# Reading the interface between a minibinder and a Cuscuta protein

The surface this binder covers is mostly helical, with nonpolar side chains interspersed among lysine, arginine and glutamate. It belongs to our target, a pectinesterase inhibitor domain-containing protein from Cuscuta. The binder is a 66-residue miniprotein with four helices. All structures and binding effects here are computed rather than measured, and they may be mistaken.

Target sequence: MMIIFILFVASDPPLLVHSEKIIHPVLRGKKSTDNDGMGGDGGGNASLKKICEATEDAKLCVSTIFPLLKRRGGATTVQAVLEAGINASYELAKVGNAMAKKLAMGPTGGSEVKDCQGSFDDALYNINQTIEALKSQDVGTMNSMLSAVVSDMSDCDSSLAGNGSPLTNIGDKLANVTSICLGIVSQMEG

Starting binder: MPINEEHFEKFREFIRFGADEKELRKFVEEVLKEAKEGDEKAVELLLKLQDNFPDFAFEAIGKASE

Co-folded model of the target and the binder:
């Protein structure tokens, strides 16, 4: 109902196309994609791109972390980038855990779904331990706990083997974002 | 009513026609809210938003982590 209401309020797209105000300067500015090279003029995004190039997936790293850094503000440091990546991992793990719990209690809940729910519980615990380790700059603990999250999602994938569960999709995303965080941890001065 | 593929296609149309960014952000926040409740379709939509519109998706995720 709320979503239908929102879409209904914005239900007049042809009129939005005709107005000069519909050609929004922000959208036009986004189309000047050569200016994505704001990093070319030595902006903050260049620091993020440099950190992300040392990860397994530089594109995913930038696309995940840049919006989070915009909200935070301040300098783009390895610690700020890592904190953003860990926060993204944590939110993804909460989403996956909620879905796993719901599926495990529903009519499709079998032992493989319940095993995968356990993997998401473990991932949440391990990310929480990583958040604590970040406060004390404990690189060893961060490496161990983030590696455990990747293993937790591998375990979930194995439990679901070939079933095409939606848990695989969220688990794969979590594993990929977590692997990027591991690449950022390797850059911490310690 | 659960969020579905039809709502995602309307989101794509709003982007093309230069819809108000506040309305687009509100849609993404509702998807995230339902995904955090474990709704399977909302999770699928969240993953599509992350792949196709990462700025909107991860902005909402960052806001939720605060």
């Amino acid at each position: 109902m709320m979503i239908i209401f929102i879409l209904f309020v914005a239900s007049d797209p042809p009129l939005l196309v005709h107005s000069e105000k519909i050609i929004h300067p922000v959208l036009r500015g986004k189309k000047s994609t050569d200016n994505d090279g704001m990093g070319g003029d030595g902006g903050g995004n260049a620091s993020l791109k440099k950190i992300c190039e040392a990860t397994e997936d530089a594109k995913l790293c930038v696309s995940t972390i840049f919006p989070l850094l915009k909200r935070r503000g301040g300098a783009t440091t390895v610690q700020a980038v890592l904190e953003a990546g860990i926060n993204a991992s944590y939110e993804l793990a909460k989403v996956g855990n909620a879905m796993a719990k719901k599926l495990a209690m529903g009519p499709t809940g079998g032992s493989e779904v319940k095993d995968c729910q356990g993997s998401f519980d473990d991932a949440l615990y391990n990310i929480n331990q990583t958040i604590e380790a970040l406060k004390s700059q404990d690189v060893g603990t961060m490496n161990s706990m983030l590696s455990a999250v990747v293993s937790d999602m591998s375990d979930c994938d194995s439990s679901l083997a070939g079933n095409g569960s939606p848990l695989t999709n969220i688990g794969d995303k979590l594993a990929n974002v977590t692997s990027i965080c591991l690449g950022i941890v390797s850059q911490m001065e310690g | 009513m659960p969020i579905n593929e039809e709502h995602f296609e309307k989101f794509r149309e709003f982007i093309r026609f230069g819809a108000d960014e506040k309305e687009l952000r509100k849609f993404v926040e509702e998807v995230l809210k339902e995904a955090k409740e474990g709704d399977e379709k909302a999770v699928e939509l969240l993953l599509k938003l992350q792949d196709n519109f990462p700025d909107f998706a991860f902005e909402a995720i960052g806001k939720a982590s605060e």

Initially, binder helix 3 places V43 and L46 against target V95, and L47 against target N169, I170 and K173. On helix 4, F58 rests on target T64 and P67. Binder K36, D51 and E66 form salt bridges with target E91, K173 and R71, respectively. Each mutant is compared with its parent, the best design up to that point.

## 1. K10L and I15A

In our calculations, K10L with I15A is predicted to leave binding about the same. Both substitutions lie in binder helix 1, and neither position holds a lasting contact with the target before or after, although the pose shifts. The starting design remains the parent.

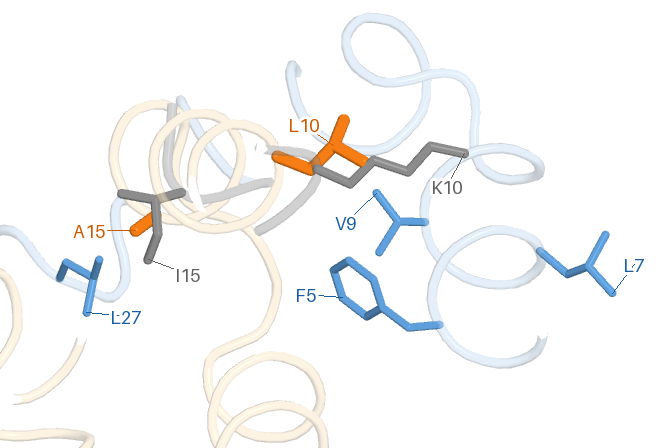
Binder K10L and I15A with target F5, L7, V9 and L27; old side chains are gray, new ones orange and target residues blue. These views use one predicted model apiece and draw its polar contacts as dashes; a bond that most other predictions lack is treated as absent in the text.

## 2. F14I and G38Y

For the F14I/G38Y mutant, predicted binding is far weaker than the parent's. Binder F14, in helix 1, originally grazes target L7, while loop residue G38 lies just against target A98, M99 and K102. The mutant cannot be placed reliably. Tyrosine may be too bulky for this loop, or lack the backbone freedom of glycine, but F14I could also contribute. Neither is kept.

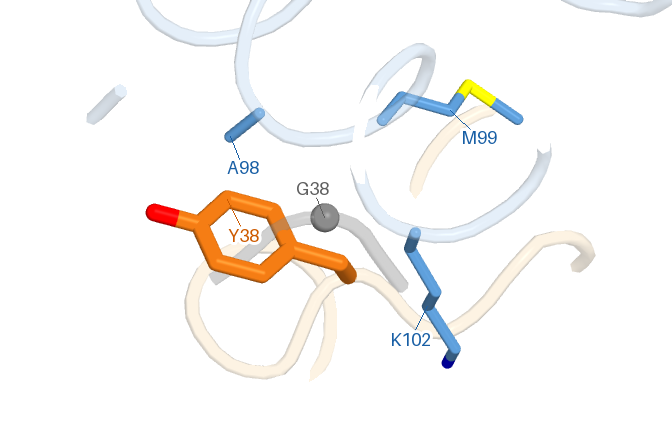
Binder G38Y with target A98, M99 and K102.

## 3. L47G and G62K

The L47G/G62K mutant shows greatly reduced binding in the prediction and is dropped. Glycine removes the helix 3 side chain that lay against target N169, I170 and K173. In helix 4, lysine adds bulk and positive charge where binder G62 skimmed target L68 and R71. Lost packing and charge repulsion are both plausible causes, but no dependable pose emerges.

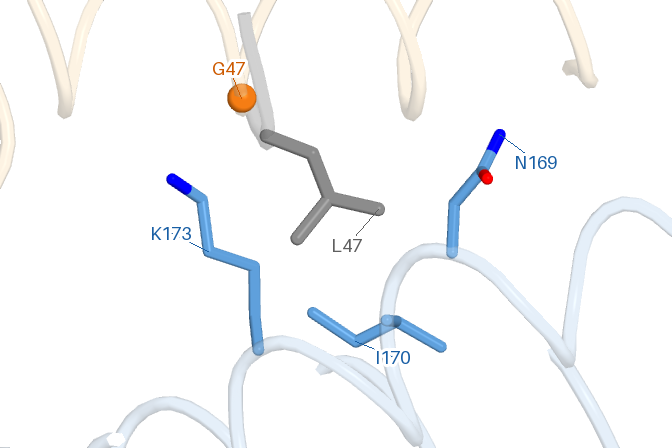
Binder L47G with target N169, I170 and K173.

## 4. H7T and G38L

With H7T and G38L, computed affinity falls sharply, and the parent stands. Binder position 7, in helix 1, has no stable target contact either way. L38 settles against target A98 and K102 and makes a backbone hydrogen bond to K102, but the binder adopts a different pose. Both replacements of G38 accompany large losses, suggesting that this loop prefers glycine even when a larger residue finds contacts.

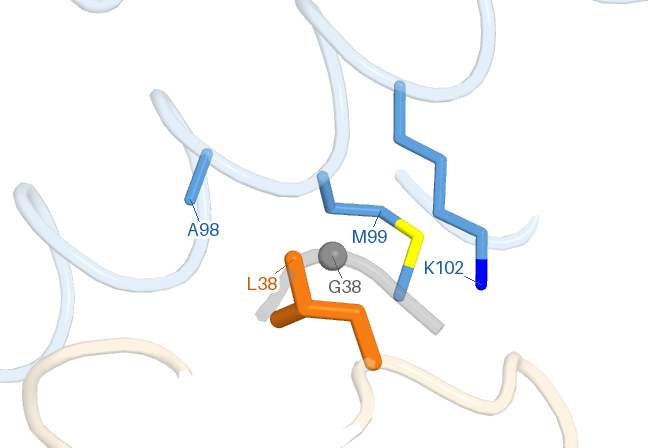
Binder G38L with target A98, M99 and K102.

## 5. F58S and S65K

F58S with S65K, both in helix 4, is predicted to weaken binding. Binder S58 still meets target T64 and P67 and adds hydrogen bonds to the backbone of target S63 and T64. K65 only brushes target N87 and E91, whereas serine sat against E91, and binder L46 loses target V95. The hydrogen bonds may not repay the loss of an aromatic ring and other packing. We keep the parent.

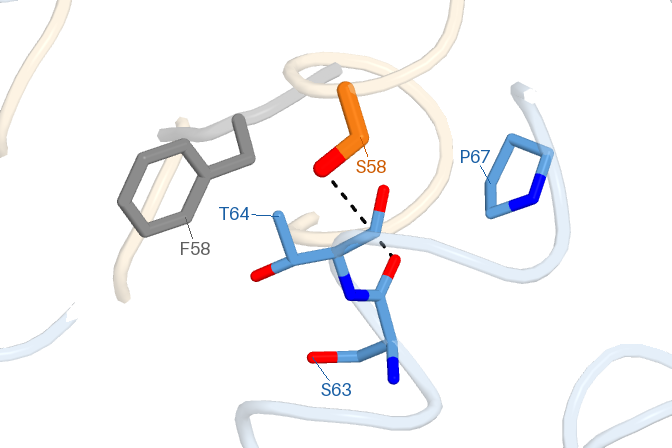
Binder F58S with target S63, T64 and P67.

## 6. I3V and E34R

For the I3V/E34R mutant, modelled binding is on par with that of the parent, which stays. Binder position 3, in helix 1, has no persistent target contact as either residue. In helix 2, E34R gives up only a glancing contact with the target's I3, so there is apparently little to lose.

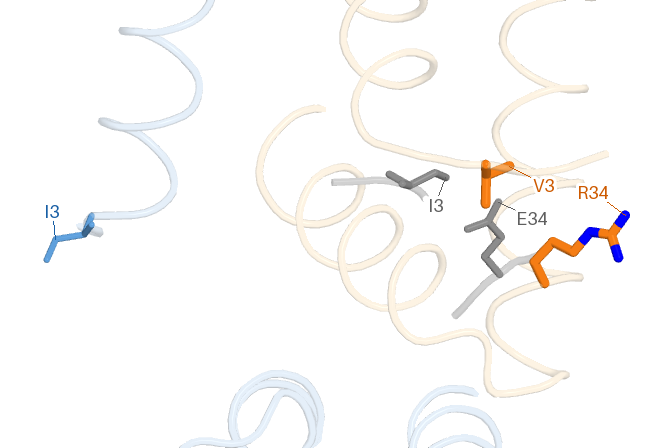
Binder E34R and I3V with the target's I3.

## 7. K10L and E21K

The K10L/E21K mutant shows improved predicted binding and becomes the parent. Binder L10 still has no lasting target contact. In helix 2, however, K21 reaches target D34, where glutamate had no regular partner. The pose shifts, bringing binder A35 onto target V95 and binder S65 onto target N87.

A positive side chain should suit an aspartate neighbor better than a negative one. Since K10L also appeared in the neutral first mutant, E21K is the likelier contributor, though it is not tested alone.

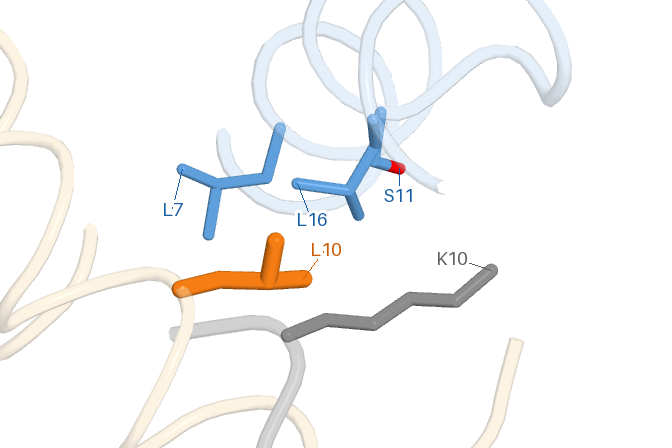
Binder K10L with target L7, S11 and L16.

## 8. L46V and E66R

When the binder takes L46V and E66R, its expected affinity drops steeply. The shorter valine in helix 3 no longer reaches target V95. At the binder's C-terminus, the salt bridge to target R71 gives way to two neighboring positive charges. Binder Q50 gains packing with target K173, but the recently acquired contacts of A35 and S65 disappear. Either substitution could account for the loss, and both are discarded.

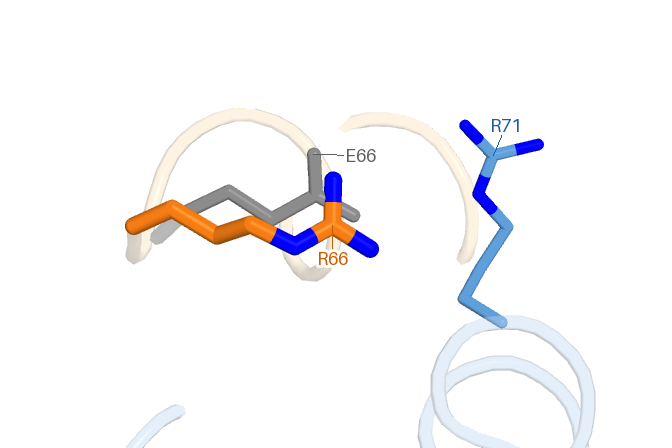
Binder E66R with target R71, the old binder laid onto the new pose.

## 9. E37T and G62L

The calculations predict that E37T with G62L weakens binding. Binder position 37, in helix 2, stays in marginal contact with target A98 and K102. L62 fits against target L68, A84, N87 and A88, and binder R25 gains a salt bridge with target D36. Yet binder F58 slides from target P67 to L60. A side chain at position 62 may displace helix 4, which would also fit the G62K result. The parent is unchanged.

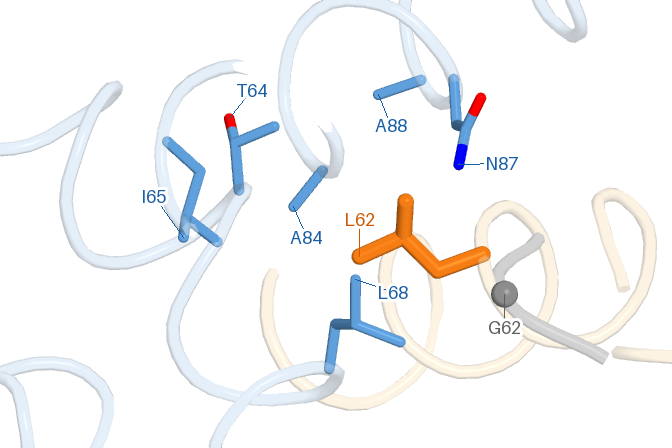
Binder G62L with target T64, I65, L68, A84, N87 and A88.

## 10. D39S and E44D

The D39S/E44D mutant is computed to bind far more weakly than the parent and is set aside. Beforehand, binder loop residue D39 only grazes target K102, and E44 in helix 3 has no consistent target partner. The mutant has no trustworthy pose, and these sparse contacts do not explain so large a loss.

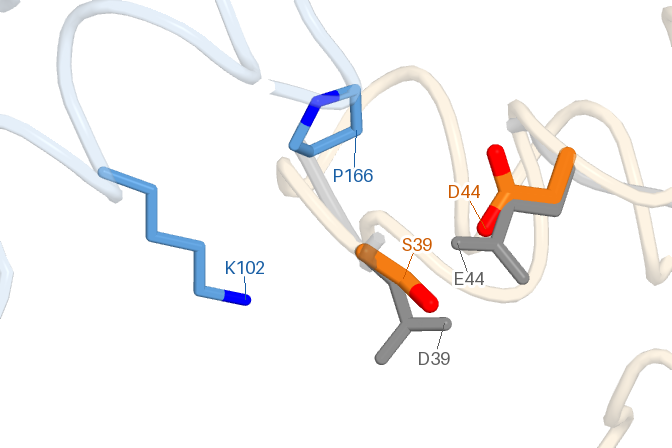
Binder E44D and D39S with target K102 and P166, the mutant laid onto the parent's pose.

## 11. K21E and S65R

The K21E/S65R mutant shows reduced binding in the model, so we retain the parent. Restoring glutamate at binder position 21 removes the contact with target D34. R65 keeps target N87 but loses target E91. The result fits a benefit from K21, and also a preference for a small residue at 65, where lysine likewise accompanied a loss.

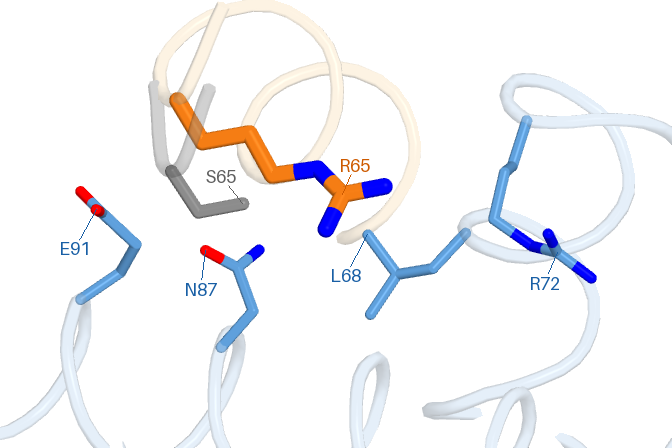
Binder S65R with target L68, R72, N87 and E91.

## 12. F27I and I61V

With F27I and I61V, predicted affinity falls. In helix 2, binder position 27 trades target I3 and L7 for I6. In helix 4, position 61 keeps target E91 but exchanges A88 for L68. Binder L46 also loses target V95. Both side chains remain hydrophobic but shrink, perhaps letting the binder settle into a poorer fit. Neither goes forward.

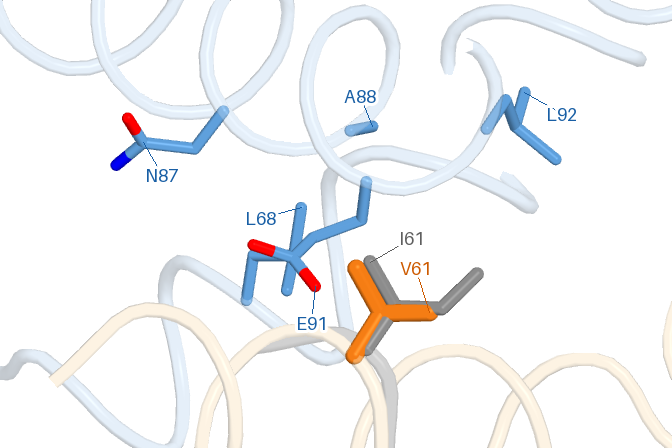
Binder I61V with target L68, N87, A88, E91 and L92.

## 13. L47Q and D55F

L47Q with D55F is predicted to weaken binding greatly. Glutamine puts a polar amide where binder L47 met target N169, I170 and K173. Phenylalanine replaces a helix 4 aspartate that lay against target G37 and M38 and hydrogen-bonded to the M38 backbone. Both changes could disrupt useful interactions, but the mutant's placement is too uncertain to inspect. The parent stays.

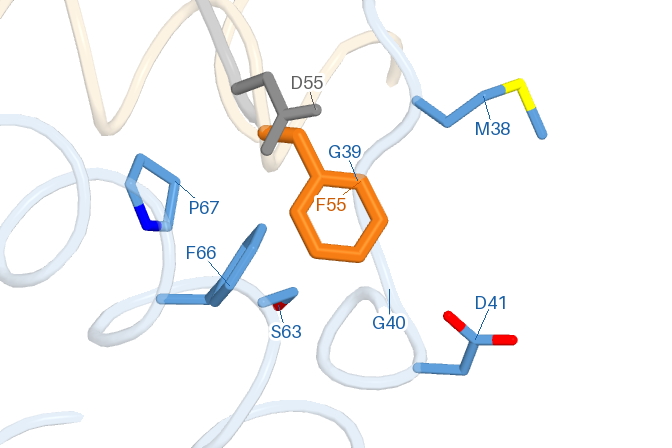
Binder D55F with target residues including M38, G39, S63 and F66, the mutant laid onto the parent's pose.

## 14. F14A and L47N

For the F14A/L47N mutant, computed binding is much weaker than the parent's, and the pair is dropped. Binder A14 loses target L7. N47 retains target N169 and I170 and hydrogen-bonds to the backbone of target P166, but no longer meets K173. The new polar bond may be a poor exchange for leucine's nonpolar fit, although F14A clouds the comparison.

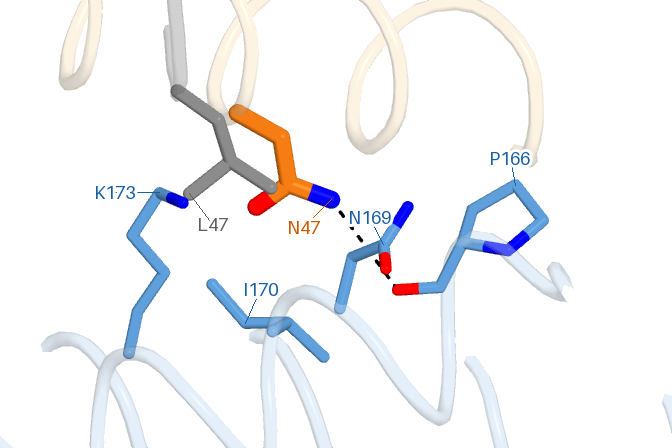
Binder L47N with target P166, N169, I170 and K173.

## 15. F14M and F17Y

The F14M/F17Y mutant shows essentially unchanged predicted binding and is not adopted. In helix 1, M14 loses target L7, while Y17 gains a hydrogen bond between its backbone and that of target R28. Binder Q50 also moves against target K173. Either the L7 contact matters little or these gains offset it, which hints that the earlier losses involving F14 owe more to the accompanying substitutions.

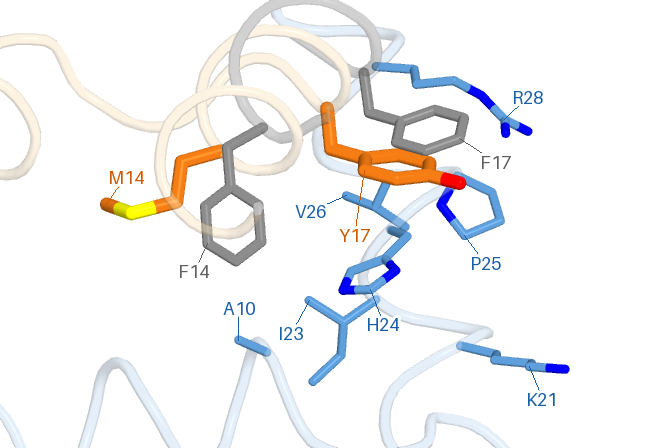
Binder F17Y and F14M with target residues including I23, H24, V26 and R28.

## 16. F17A and Q50L

When the binder takes F17A and Q50L, its predicted affinity rises, and both are carried forward. A17 lightly touches target I23, where phenylalanine had no stable contact. In helix 3, L50 lies against target K173, whereas the parent's glutamine only skimmed L92 and K173. Lysine has a hydrocarbon stem beneath its charged tip, and leucine may suit that surface.

As the pose shifts, binder K36, L47 and F58 gain target V95, P166 and L68, respectively, while binder P54 loosens from target S63. We cannot divide the credit between the substitutions.

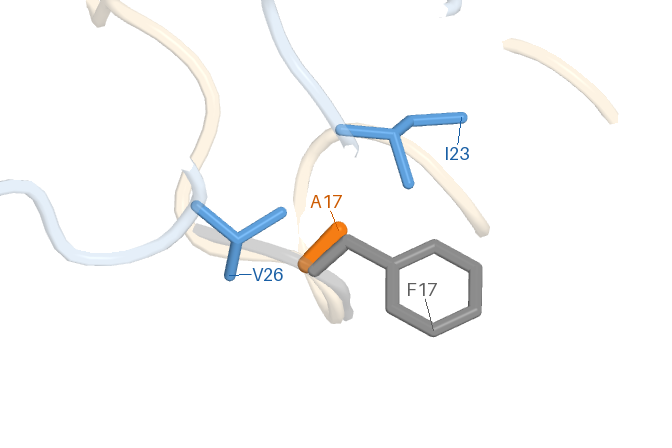
Binder F17A with target I23 and V26, the old binder laid onto the new pose.

## 17. L47M and P54Q

In our calculations, L47M with P54Q is predicted to weaken binding severely. Binder M47 keeps target N169 and I170 but loses P166 and K173. In helix 4, Q54 hydrogen-bonds to target S63 and F58 exchanges target L68 for A88, while binder K36 and I61 lose target V95 and L92. Methionine is hydrophobic too, so leucine's branched shape may matter, though removing proline could also alter helix 4. Neither is kept.

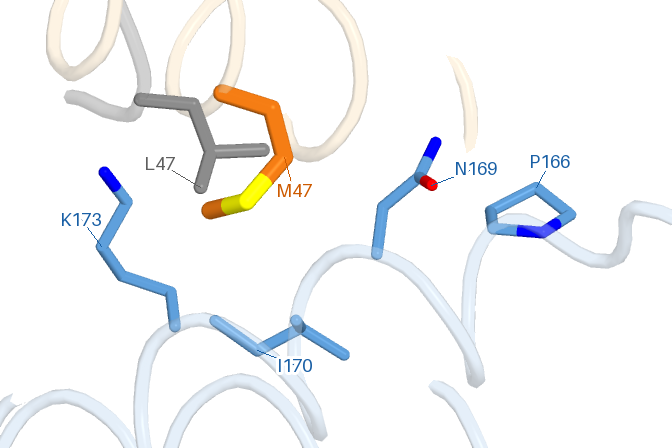
Binder L47M with target P166, N169, I170 and K173.

## What this target wants from a binder

The best design is mutant 16, carrying K10L, F17A, E21K and Q50L. It is predicted to bind far better than the starting binder, and its interface is modelled with confidence.

Final binder: MPINEEHFELFREFIRAGADKKELRKFVEEVLKEAKEGDEKAVELLLKLLDNFPDFAFEAIGKASE

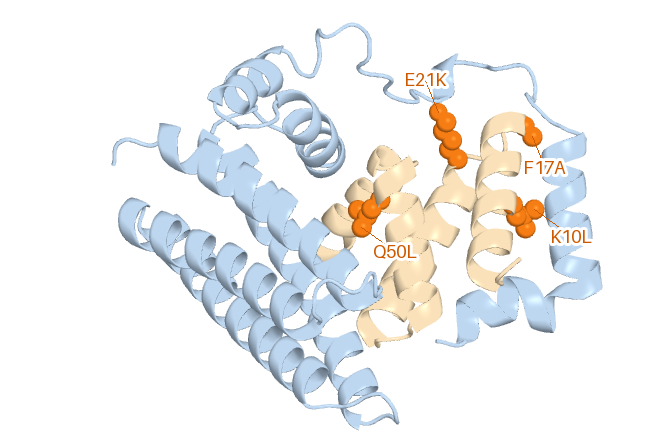
The final complex, with the target pale blue, the binder pale orange and side chains that differ from the start as orange spheres.

The predictions favor a nonpolar center built from binder helices 3 and 4. V43 and L46 cover target V95, L47 spans target P166, N169, I170 and K173, and L50 adds packing on K173. Aromatic F58 covers target T64, P67, L68 and V177, while I61 meets target L68, A88, E91 and L92. Because substitutions come in pairs, individual preferences are inferences. Leucine at 47 has the most support, since every replacement accompanies a large predicted loss.

Around that center, the favored design pairs opposite charges: binder K36, D51, E59 and E66 with target E91, K173, K70 and R71, respectively. Lysine also appears preferable to glutamate at binder position 21, although its contact with target D34 is not a feature of the final interface.

The predictions argue against adding bulk at binder G38, G62 or S65, shrinking the central hydrophobic side chains, or making position 66 positive beside target R71. They favor preserving close nonpolar packing over trading it for a new hydrogen bond.